Minibinder designs against a Clostridium thioredoxin domain-containing protein

The binder covered a surface of this Clostridium thioredoxin domain-containing protein made up of a helix, the loop after it, and a nearby strand that runs into another loop. All structures and outcomes here reflect a computational prediction of the interface, and none was measured in a laboratory.

Target sequence: MKKLNSNIEIKELINSSQIAIIYFTGKTCIACDVIKQKVELLVKDFQKIKCGEISGEEHLDIAAEYGVFSLPLLILYVDKKETLRLGRNLSMLDLERDIERYYKLIYN

Starting binder, 83 residues: QPTLTIQLVLLPDKAERLKKKFKNLKNRFSGKVSFDYKIEYSEEGDFDLELFKKYLRAFAKLYPQFKELVEEIIKAAEEVMNQ

Computed backbone of the complex, before any changes:
């Protein structure tokens, strides 16, 4: 995942691809690293997807601006529009199914 | 106009108690500000109350019309999490 440190970088990532993932994470969140690794493996099969991560612990104002009130949070953007918002209990199978569907609709 | 949308994952007991308080707050602030919530269950209760409060106060700085609601939400979360 690309490391993001500003709202400008978040917006650039969202605008750089028809499918983008913004992942809010933190150092004190053990589950965050496990979920990050699973997301990185998943997107390897979807080469046109852009992924970025940002520390919600270091960037409280950015987290609040994006409506993030707990960590981790994964936000999926499709055509620059927020489409999914998933917390720590996300299902990787459901996420893969949804991404597969969007990817096929956009690139097929 | 912005909506305050809170998505949380909590232990079942905490989730149910907080849902009741959020339902009351949503009704009480209806017509004043837009507030939605989605509280789901987890068997791993790793909720950071202090970080949650910081995020909410940062949100209220961005959107001052939410200040009263944000402080009531924080009060409700403290009541549920500190028991």
């Amino acid at each position: 995942m690309k490391k993001l440190n500003s709202n400008i970088e978040i917006k650039e990532l969202i605008n750089s691809s028809q499918i983008a993932i913004i992942y809010f994470t933190g150092k004190t969140c053990i589950a965050c690293d496990v979920i990050k690794q699973k997301v990185e493996l998943l997107v390897k099969d979807f080469q046109k997807i852009k992924c970025g991560e940002i520390s919600g612990e270091e960037h409280l104002d950015i987290a609040a601006e994006y409506g993030v009130f707990s960590l981790p949070l994964l936000i999926l953007y499709v055509d620059k529009k927020e489409t999914l918002r998933l917390g720590r209990n996300l299902s990787m199978l459901d996420l893969e199914r949804d991404i597969e569907r969007y990817y096929k609709l956009i690139y097929n | 106009q912005p909506t305050l949308t809170i998505q949380l994952v909590l232990l079942p007991d905490k989730a149910e108690r907080l849902k009741k308080k959020f339902k009351n707050l949503k009704n009480r602030f209806s017509g004043k500000v837009s507030f939605d919530y989605k509280i789901e269950y987890s068997e791993e209760g790793d909720f950071d109350l202090e970080l949650f409060k910081k995020y909410l106060r940062a949100f209220a700085k961005l959107y001052p019309q939410f200040k009263e609601l944000v402080e009531e939400i924080i009060k409700a979360a403290e009541e549920v999490m500190n028991q």

At the start, the binder's first strand and second helix surrounded the target's F69 with L4, I6, F52, Y55, L56 and F59. That helix also lay against target residues L60, A63, A64 and E65, while the strand reached the target's R85, R88 and N89. Each design below made one replacement in the parent, meaning the best binder up to that point.

The first replacement was D46→G, in a binder loop where the aspartate only grazed the target's R88. The design ranked better and became the parent. Glycine had just as little contact, but the binder's V9 and E44 gained backbone hydrogen bonds to R88. A more flexible loop may have settled more easily around the arginine.

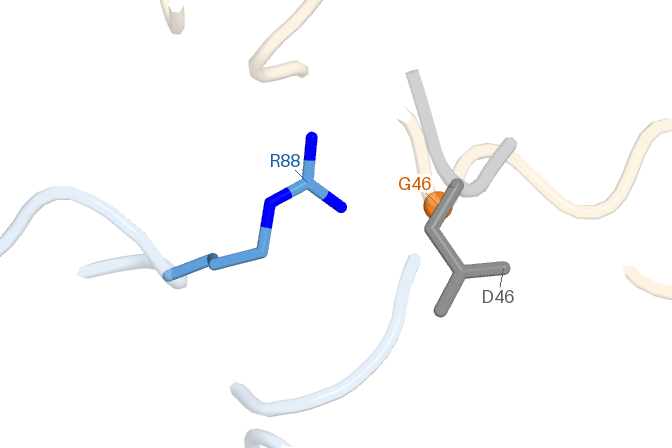
D46→G beside target R88, with the old side chain in gray, the new residue in orange and the target in blue. These views use one predicted model apiece and draw its polar contacts as dashes; the text follows the consensus of the predictions, so the two can differ.

L62→R changed a leucine of the binder's second helix that rested on the target's A64 and E65. Predicted affinity was lower. The arginine left A64 and only brushed E65, so it apparently gave up packing without earning a salt bridge in return.

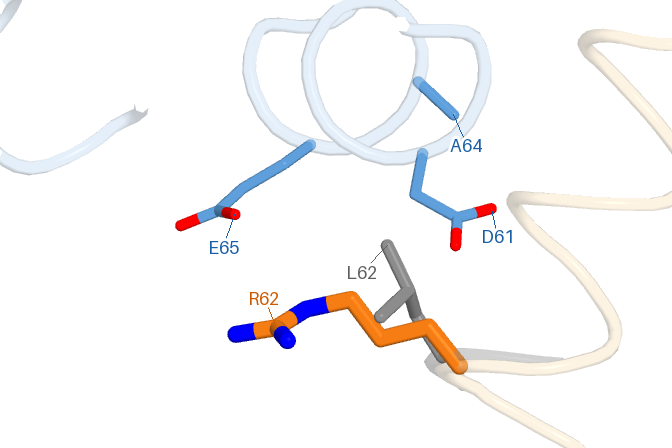
L62→R with target D61, A64 and E65.

In the same helix, A58→F put a ring in place of an alanine that lightly touched the target's L60, D61 and A64. This design scored below the parent. The phenylalanine packed against L60 and D61, but binder F59 came off A64 and binder V9 lost its backbone hydrogen bond to target R88. The added bulk probably shifted how the binder sat.

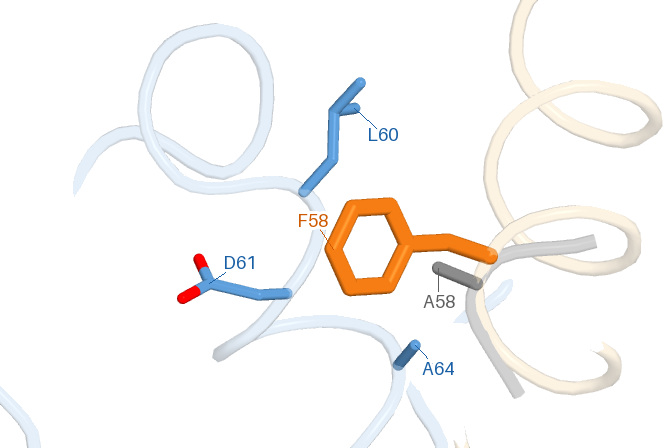
A58→F with target L60, D61 and A64.

On the binder's first strand, L4→F replaced one of the leucines lying against the target's F69. The predicted effect was negative. The new ring still met F69, but the bond from binder V9 to target R88 was lost, as was the contact of binder Y55 with target V68. A larger, stiffer side chain may have crowded the cluster around F69.

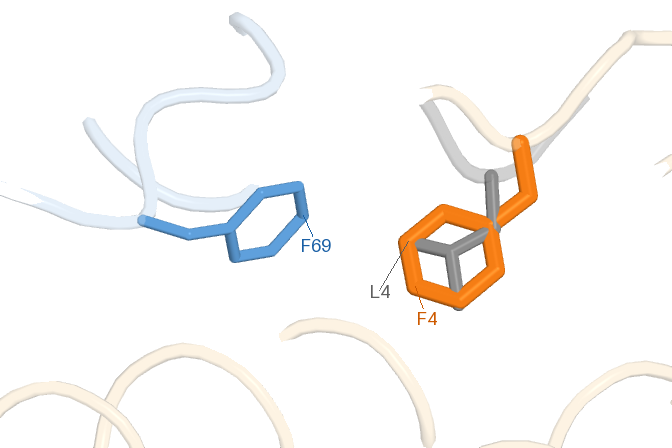
L4→F with target F69.

Q7→D altered a glutamine that lay along the target's R85 and hydrogen-bonded to its backbone. The result was a poorer predicted binder. Aspartate made only glancing contact with target S70 and R85. It was probably too short to reach the backbone, and a negative charge near the arginine did not compensate.

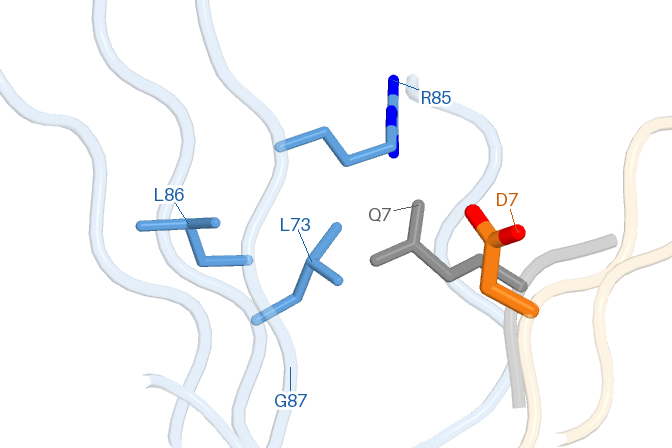
Q7→D with target L73, R85, L86 and G87.

G46→K returned to the binder loop, where the glycine had minimal contact with the target's R88. It ranked far worse than the parent. Lysine also only skimmed R88, so the contacts did not explain the drop. The loop may need a backbone shape that glycine adopts more readily than lysine or aspartate, and a positive charge near R88 could add to the cost.

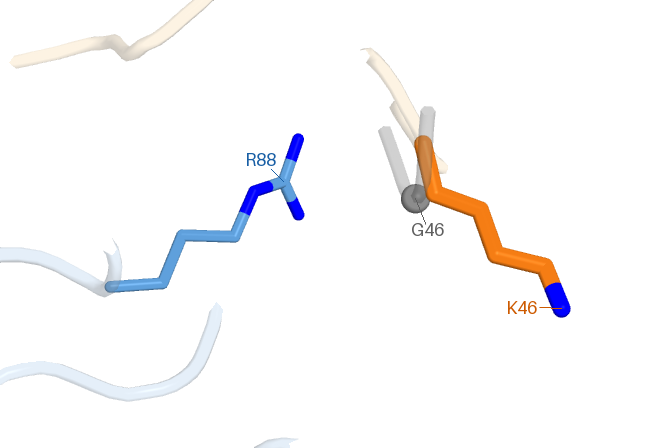
G46→K with target R88.

L62→N put a short polar side chain where the binder's leucine met the target's A64 and E65. Predicted affinity was much lower, and the binder could not be placed reliably on the target. There were thus no new contacts to interpret, though asparagine would plausibly supply little of the leucine's nonpolar packing.

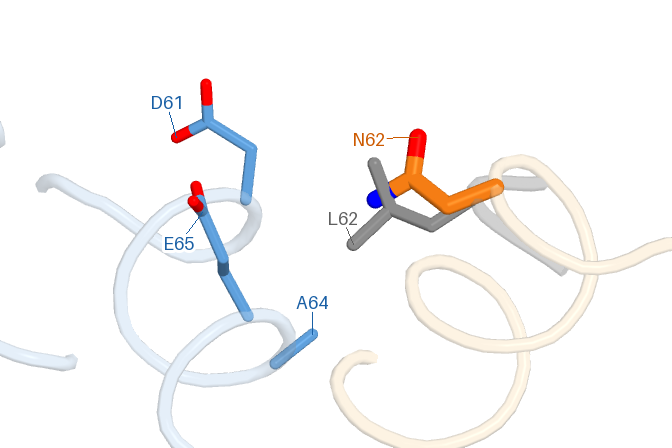
L62→N laid onto the parent's pose, with target D61, A64 and E65.

F59→Y added a hydroxyl to a binder ring that sat against the target's A64 and F69. This design scored above the parent and took its place, now carrying G46 and Y59. Tyrosine kept the same two partners, leaving the gain unexplained by contacts. The hydroxyl may have suited a partly exposed edge of the cluster while the ring preserved the packing.

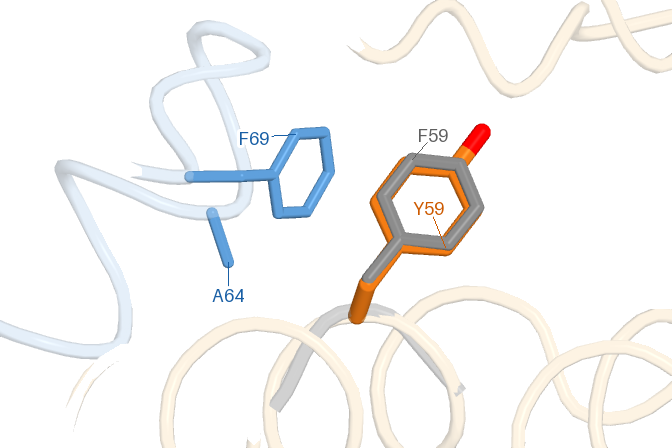
F59→Y with target A64 and F69.

F52→V exchanged another of the binder's rings on target F69 for a small branched side chain. The predicted effect was strongly negative, and no dependable model of the complex emerged. Valine likely left a cavity beside F69, and its weak preference for helices may also have unsettled the binder's fold.

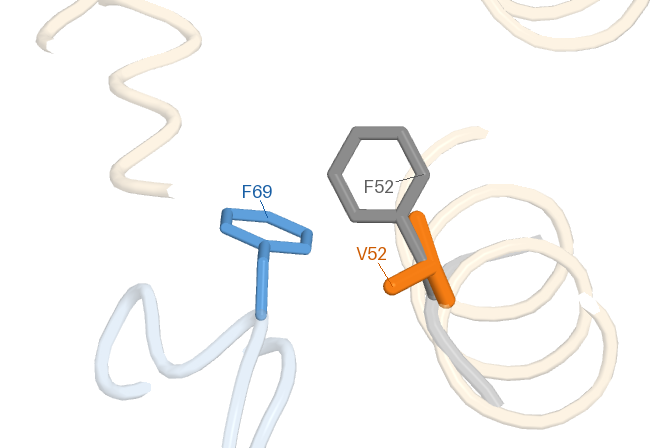
F52→V with target F69.

V9→Y enlarged a strand residue of the binder that contacted the target's R88 and N89. The design ranked worse. Tyrosine packed along target G87, R88 and N89 and hydrogen-bonded to the G87 backbone. However, binder E44 and G45 lost their backbone bonds to R88, and binder Q7 no longer packed against target R85. The ring seems to have made its own contacts at its neighbors' expense.

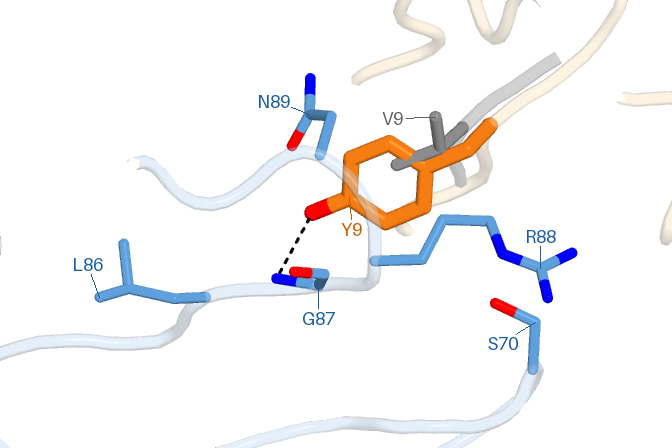
V9→Y with target S70, L86, G87, R88 and N89.

Y55→I replaced a central tyrosine of the binder's second helix, which hydrogen-bonded to the backbone of target G56 and touched G56, L60, A63, V68, F69 and L71. Predicted affinity was higher, and I55 joined G46 and Y59 in the parent. Isoleucine gave up G56 and L71, kept the other partners and added target A64. Nearby, binder L51 now met target E57, and binder A58 met target L60. A compact hydrophobic side chain probably let the helix sit more snugly, outweighing the lost hydrogen bond.

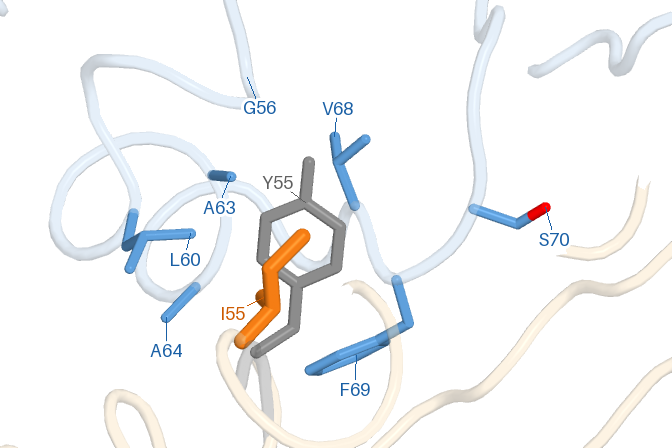
Y55→I with target G56, L60, A63, A64, V68, F69 and S70.

L8→K introduced a charge on the binder's first strand, where leucine had only faint contact with the target's F69 and S70. It scored below the parent. Lysine reached target L73 and R85 and bonded to the R85 backbone, and binder L10 gained contact with target N89. Meanwhile, binder Q7 lost its own bond to R85, and binder V9 stopped packing against target R88 and N89. This suggests that the strand moved into a less favorable position.

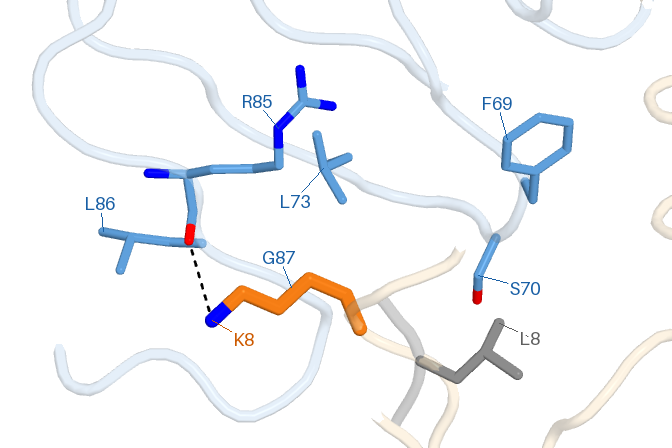
L8→K with target F69, S70, L73, R85, L86 and G87.

L62→K again changed the binder leucine lying on the target's A64 and E65. The ranking was essentially unchanged, and the parent kept leucine. Lysine formed a salt bridge with E65, which may have repaid the lost packing. Neither arginine nor asparagine had shown such an exchange.

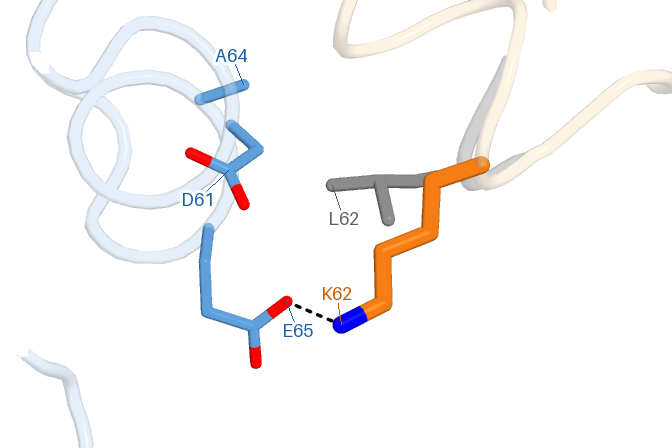
L62→K with target D61, A64 and E65.

V9→N replaced the binder valine that, in this parent, lay against the target's G87, R88 and N89 and made a backbone hydrogen bond to R88. Predicted affinity stayed about level, so the replacement was not kept. Asparagine still touched R88 and N89 and hydrogen-bonded to N89, and binder Y41 gained a backbone bond to N89 too. These bonds apparently balanced the valine contacts that were lost.

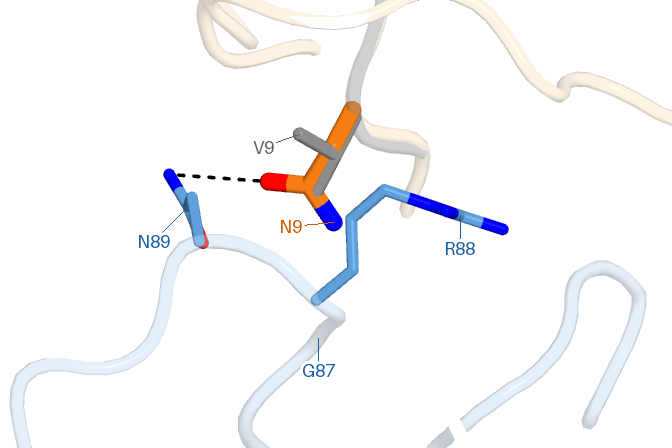
V9→N with target G87, R88 and N89.

V9→E put an acid in place of the same valine on the target's G87 to N89 loop. It scored about even with the parent, which was retained. Glutamate preserved the packing but made no salt bridge with target R88. The backbone bond to R88 was gone, while binder Y41 again gained one to target N89. The position seemed to tolerate polarity more readily than a bulky ring.

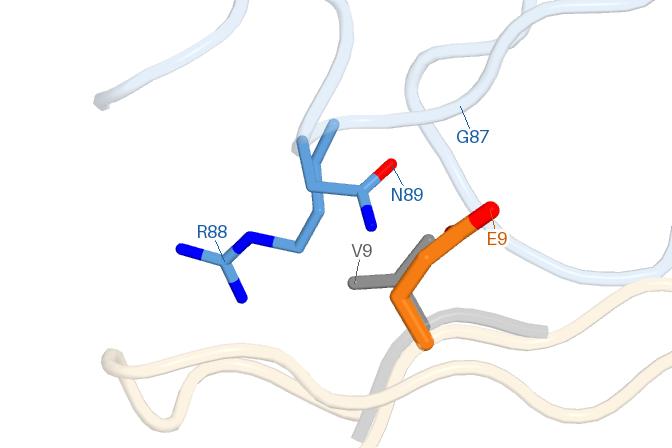
V9→E with target G87, R88 and N89.

E44→R reversed the charge of a binder loop residue that made a backbone hydrogen bond to the target's R88. The predicted effect was roughly neutral, and the parent stood. Arginine made the same bond, consistent with a contact that depended on the main chain and little on the side chain.

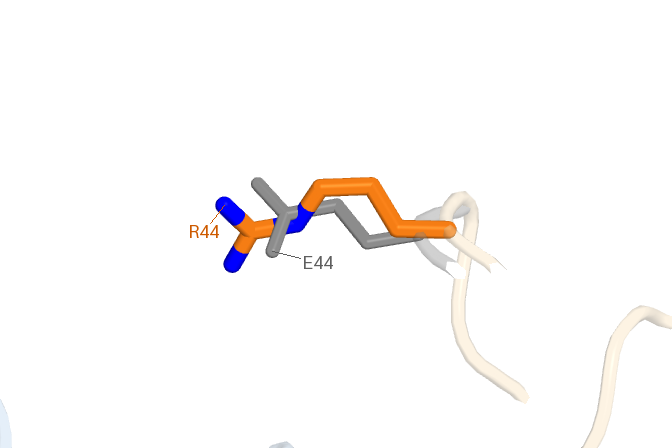
E44→R, with no target residue near enough to be drawn.

The best design overall carried D46→G/Y55→I/F59→Y. It ranked far better than the starting binder, and its interface was predicted with confidence.

Final sequence: QPTLTIQLVLLPDKAERLKKKFKNLKNRFSGKVSFDYKIEYSEEGGFDLELFKKILRAYAKLYPQFKELVEEIIKAAEEVMNQ

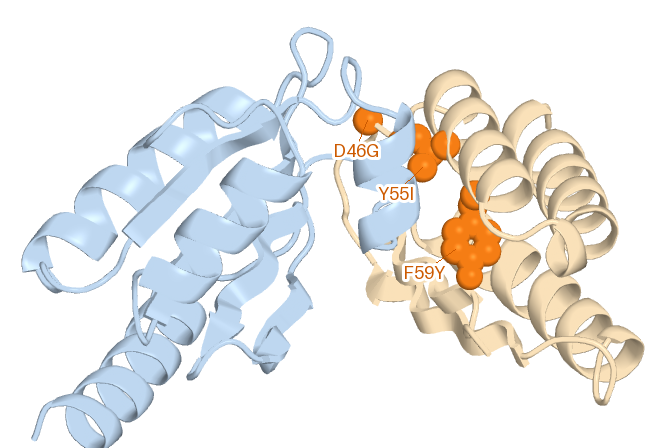
The whole final complex, with the target in pale blue, the binder in pale orange and the side chains that differ from the start as orange spheres.

For this target, the predictions favored a hydrophobic enclosure of its F69, built from binder L4, I6, F52, I55, L56 and Y59. Within it, they preferred leucine to phenylalanine at 4, phenylalanine to valine at 52 by a wide margin, isoleucine to tyrosine at 55, and tyrosine to phenylalanine at 59. Against the target helix, they favored a small residue at binder position 58 and, at 62, either leucine for packing or lysine paired with target E65.

Along the target's R85 to N89 stretch, the predictions favored glutamine at binder position 7 to reach the backbone, valine, asparagine or glutamate at 9, and glycine at 46, beside the loop backbone that held target R88. The replacements to avoid were rings at 4, 9 and 58, valine at 52, aspartate at 7, lysine at 8 or 46, and arginine or asparagine at 62. Several of these gained contacts locally while costing their neighbors others, so each new contact is best weighed against the whole interface.